Researcher: A lone histidine sits on a helix beside an exposed strand at this site on phosphopantetheine adenylyltransferase from Euryarchaeota.

The target is: MKVIASGTFDRLHEGHKHFLMSAFNLGHVYIGLTSDTMIKNKEYSDSIQNYEDRKDKLIQYLSSENKNIGDDYQIIKIDDRLGFAVESMDADAIVVTSDNIMAAEEINDARAEYGLYPLNIIKVELILKDNKKISSTDLRREEKD

The starting minibinder is: MEEIIEKIVEKLKKYKKDVQLKAPSRSPSSGELQLPAILINKGNITYIIGVGGEMVDISGMSEEEFKEKLKEMLKYYSKEQLEKILKILEEVLQ

How do they meet?

Modeller: Binder residues 45 to 49 form a strand that pairs with target residues 121 to 125. The following loop meets the target helix carrying that histidine, H18, while the binder's third helix rests against target E125 and I127. All structures and binding effects here are computed, not measured, and may be mistaken. Each mutant is compared with the template, the best design so far.

Researcher: What does Y47→H do in the pairing strand?

Modeller: It is expected to enhance affinity, and becomes the template. Tyrosine lies against target K123, whereas histidine hydrogen-bonds to target E125. That polar pairing may outweigh the lost packing, including that of binder Q81 on target I127.

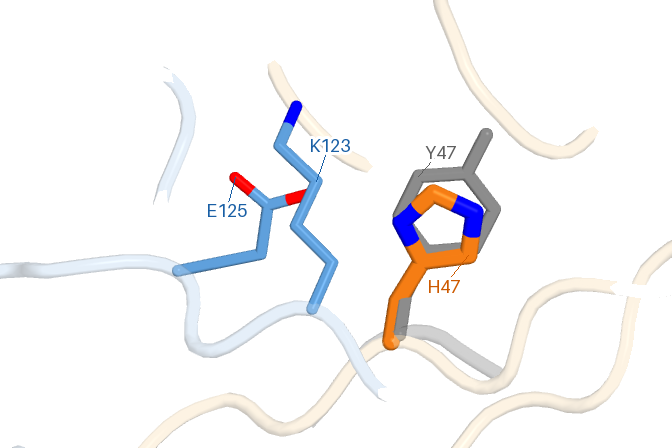
Y47→H, with the old side chain gray, the new one orange, and target K123 and E125 blue. The close-ups each come from a single predicted structure, whose polar contacts are dashed; the discussion ignores those that don't recur across predictions.

Researcher: And V51→I, in the following loop?

Modeller: Predicted binding is about the same, so valine stays. Both branched side chains touch target H18 and M21 and keep a backbone hydrogen bond to target N25. Binder S29 loses its bond to target E65.

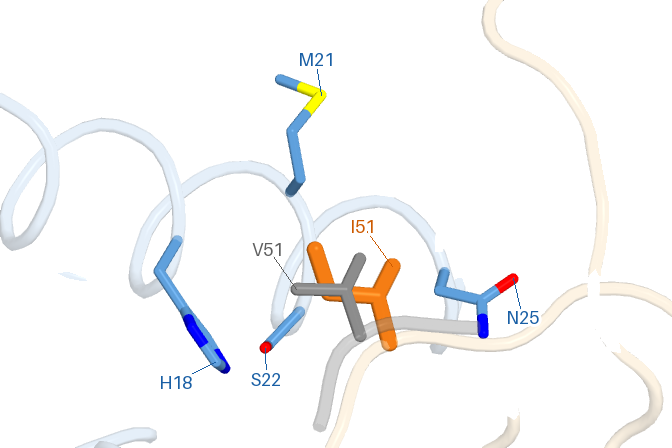
V51→I with target H18, M21, S22 and N25.

Researcher: What about K22→I in the first strand?

Modeller: The swap is predicted to be harmless, but isn't kept. Lysine hydrogen-bonds to the backbone of target N25, which isoleucine only grazes, so that bond seems dispensable.

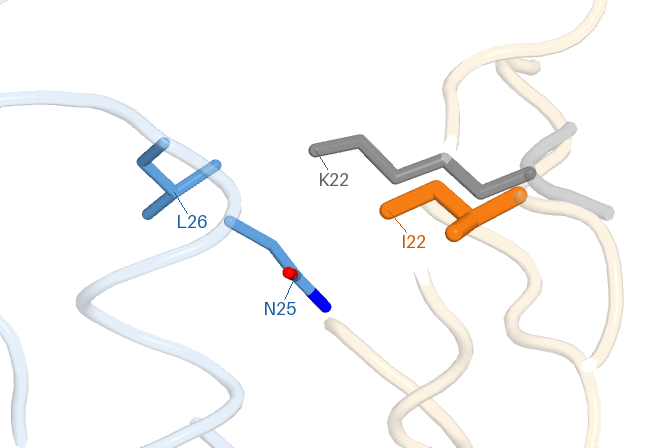
K22→I beside target N25 and L26.

Researcher: How does the loop swap Y77→V fare?

Modeller: This mutant is expected to be a weaker binder. Tyrosine rests on target I127, while valine finds no lasting contact. The binder shifts, and its I49 and I85 also leave I127, despite new contacts with target L126 and L128. The ring may help organize this patch.

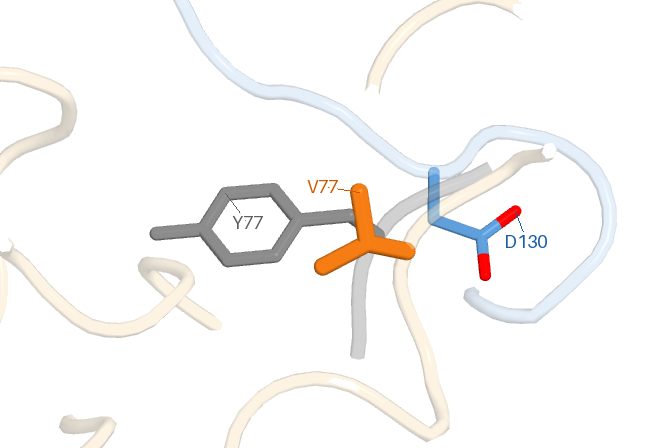
Y77→V with target D130, the old binder overlaid on the new pose.

Researcher: And E80→D in the third helix?

Modeller: Expected affinity hardly changes. Glutamate only brushes target D130, so the shorter aspartate, which makes no stable contact, probably has little to lose.

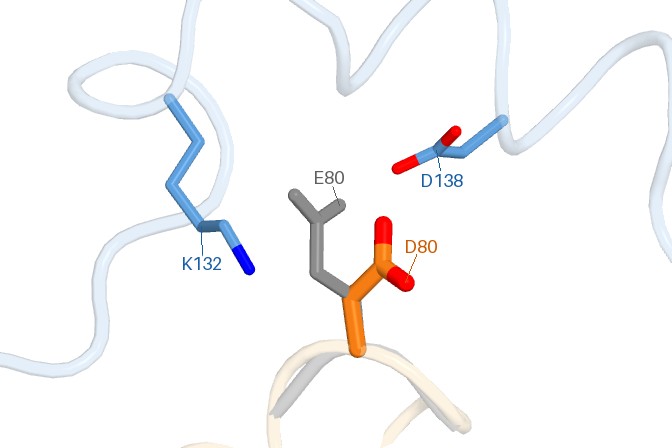
E80→D with target K132 and D138, the old binder overlaid on the new pose.

Researcher: What of N44→M, just before the pairing strand?

Modeller: It is expected neither to help nor to hurt. Asparagine skims target I121, and methionine merely skims both I121 and P118, apparently burying little of its greasy side chain.

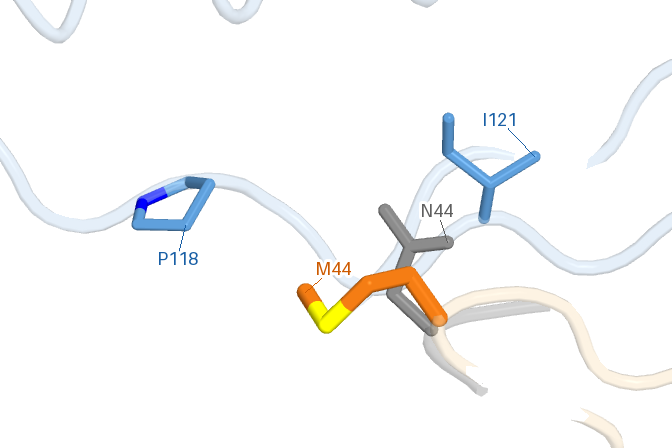
N44→M near target P118 and I121.

Researcher: What happens with S29→P, in an earlier loop?

Modeller: The prediction is neutral. Serine touches target S64 and hydrogen-bonds to target E65. Proline, lacking a hydroxyl, leans on target N66 instead, seemingly an even trade.

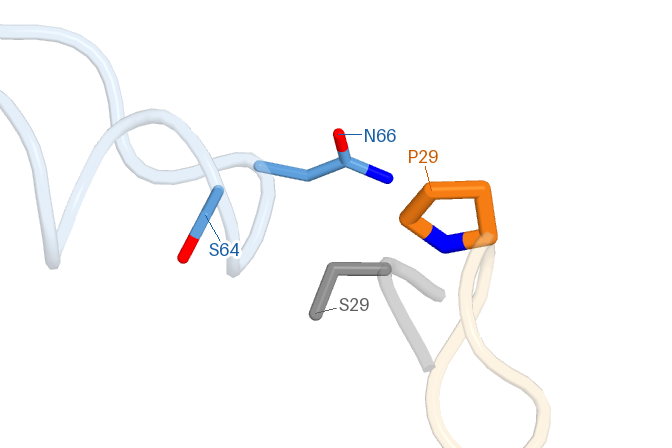
S29→P with target S64 and N66, the old binder overlaid on the new pose.

Researcher: And reversing a third-helix charge with K84→E?

Modeller: The mutant is predicted to bind about as tightly, so the template stands. Glutamate keeps lysine's contact with target I127 and adds packing and a hydrogen bond at target L128. Binder S78 also reaches target D130, but binder I49 leaves I127, so gains and losses may cancel.

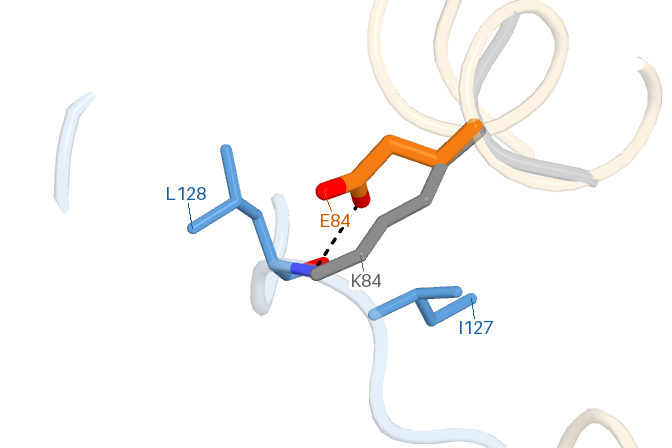
K84→E with target I127 and L128, the old binder overlaid on the new pose.

Researcher: What does G52→Y do in the loop after the pairing strand?

Modeller: It is expected to reduce affinity. Glycine's backbone hydrogen bond to target N25 gives way to tyrosine packing. Binder K22 also loses its bond to N25, and binder V51 comes off target M21, suggesting that the ring keeps the loop from settling against the helix.

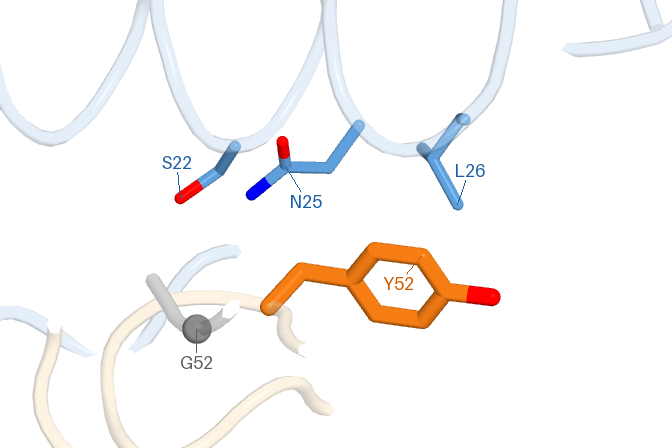
G52→Y with target S22, N25 and L26.

Researcher: How about tyrosine elsewhere, S29→Y?

Modeller: That is predicted to be harmless, with no gain. Tyrosine exchanges serine's contacts with target S64 and E65 for packing and a hydrogen bond at target N66. As with proline, the position looks permissive.

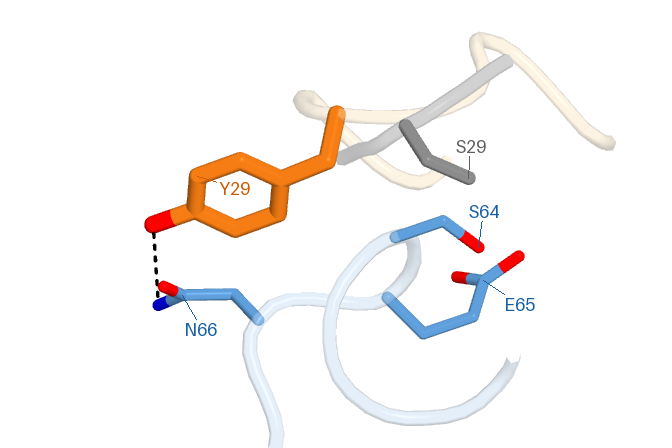
S29→Y with target S64, E65 and N66, the old binder overlaid on the new pose.

Researcher: And G50→H, directly after the pairing strand?

Modeller: This mutant is predicted to bind far more weakly. Glycine's backbone hydrogen-bonds to target H18, but with histidine the binder cannot be placed reliably. There may be no room for the ring, or the turn may need glycine's backbone freedom; the contacts cannot say which.

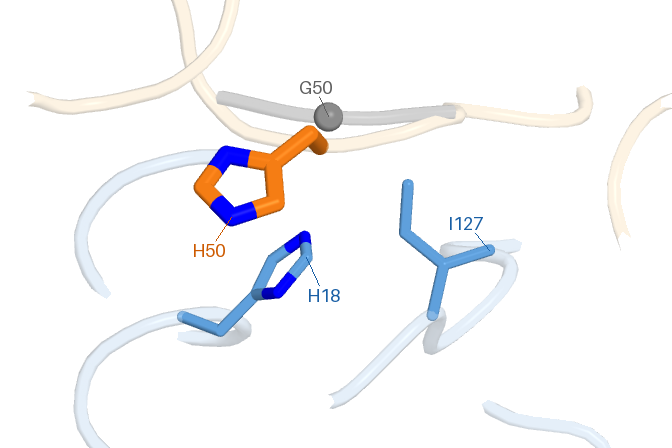
G50→H with target H18 and I127, the mutant overlaid on the template's pose.

Researcher: Back in the third helix, what about K84→N?

Modeller: Little change in affinity is expected. Lysine's packing on target I127 fades to a light touch on I127 and N131, while binder Q81 trades its hydrogen bond to I127 for packing. Taken with the glutamate mutant, this suggests the positive charge is unnecessary.

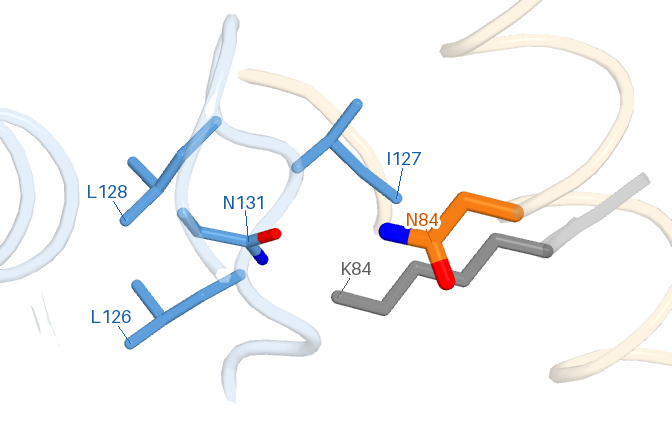
K84→N with target L126, I127, L128 and N131.

Researcher: What does the loop swap V51→A do?

Modeller: It is expected to hurt greatly. Alanine holds none of valine's contacts with target H18, M21 and N25, and the binder shifts, losing contacts at target E65 and I127 too. Since isoleucine is tolerated, this position probably needs enough hydrophobic bulk to anchor the loop.

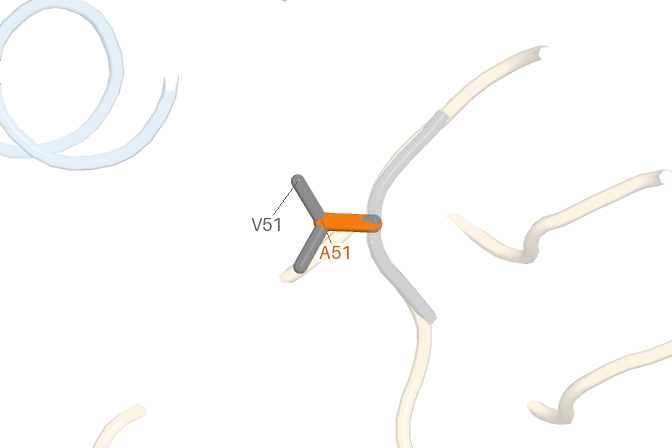
V51→A, the old binder overlaid on the new pose, with no target residue near enough to draw.

Researcher: And I48→M, within the pairing strand?

Modeller: This mutant is expected to be a stronger binder, and is the new template. Methionine retains the backbone bonds to target K123 and E125 and the packing on target L26 and I122, and also reaches target S22. Its longer, flexible chain may fit better between strand and helix. Bonds to target N25 also rearrange, with binder G53 gaining one as V51 loses its own.

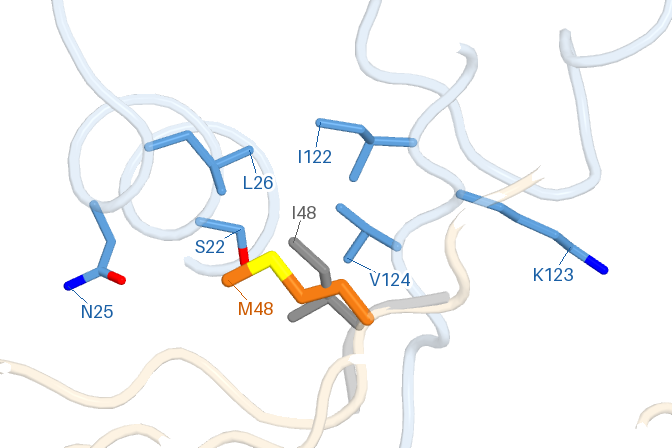
I48→M with target S22, N25, L26, I122, K123 and V124.

Researcher: What about its neighbour, I49→F?

Modeller: Tighter binding is predicted, and the swap joins the template. Isoleucine here contacts target E125, whereas phenylalanine spans E125 and I127, plausibly covering more nonpolar surface. Binder Q81 also gains packing on I127, and binder K22 regains its bond to the backbone of target N25.

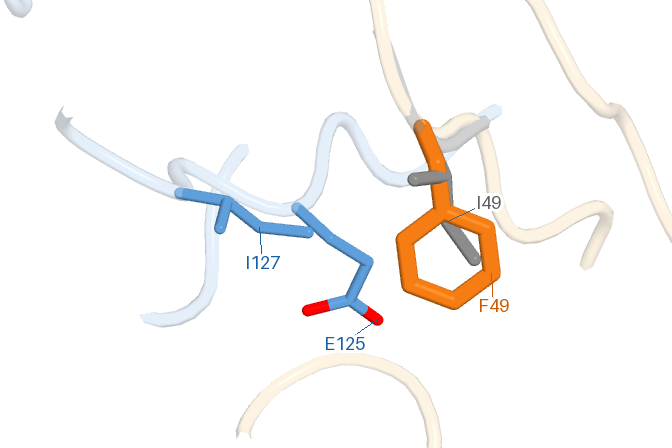
I49→F with target E125 and I127.

Researcher: How does D18→N fare, in a binder loop?

Modeller: It is predicted to make no real difference, and isn't kept. Neither residue holds a contact with the target. Binder E32 comes near the like-charged target E14, without evident cost.

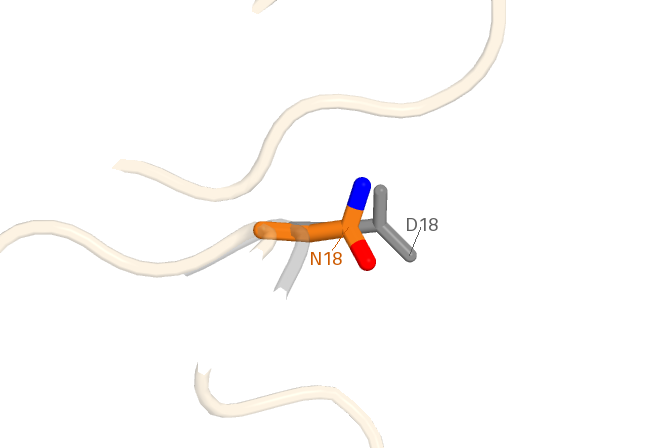
D18→N, with no target residue near enough to draw.

Researcher: And I85→V in the third helix?

Modeller: Similar affinity is expected, so isoleucine stays. Both residues sit against target I127, and the extra carbon appears unimportant.

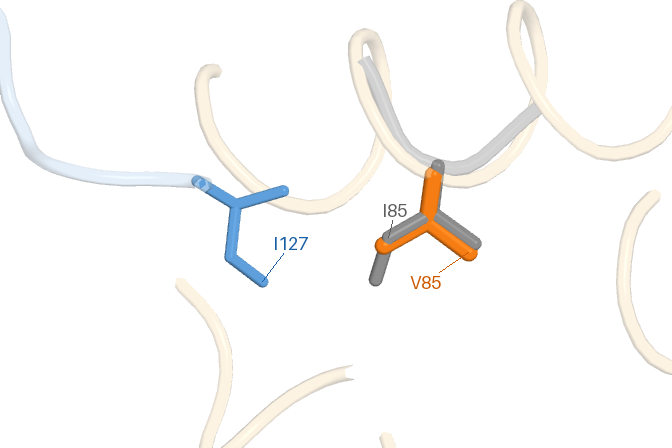
I85→V beside target I127.

Researcher: Which design comes out best?

Modeller: The one carrying Y47→H/I48→M/I49→F. It is predicted to bind far more tightly than the start, with a confidently modelled interface.

Its sequence is: MEEIIEKIVEKLKKYKKDVQLKAPSRSPSSGELQLPAILINKGNITHMFGVGGEMVDISGMSEEEFKEKLKEMLKYYSKEQLEKILKILEEVLQ

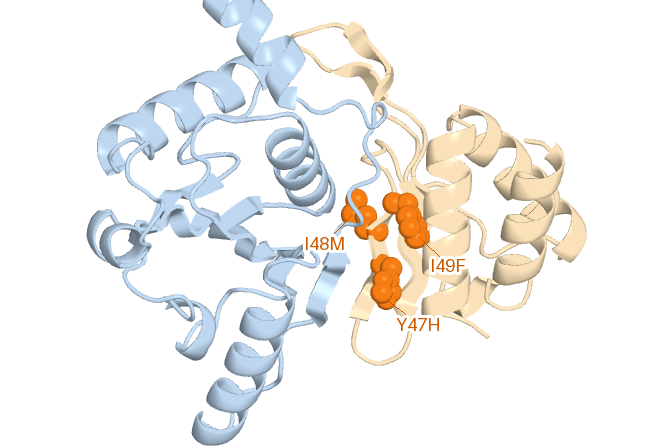
The final complex, with the target pale blue, the binder pale orange, and the side chains of Y47→H/I48→M/I49→F as orange spheres.

Researcher: So what does this target want from a binder?

Modeller: The predictions favor a strand paired to the target's through the backbones of binder positions 46 and 48. Along it, they prefer histidine at 47 to hydrogen-bond with target E125, a long, flexible hydrophobic residue at 48 reaching target S22, L26 and I122, and an aromatic ring at 49 over target E125 and I127.

In the binder's following loop, they favor glycines at 50 and 52, flanking valine or isoleucine against target H18 and M21. Binder Y77 is worth keeping near target I127, while binder positions 18, 22, 29, 44, 80, 84 and 85 tolerate the swaps tried without benefit. The predictions argue against putting bulky rings in place of those glycines, or shrinking the side chains at binder positions 51 and 77.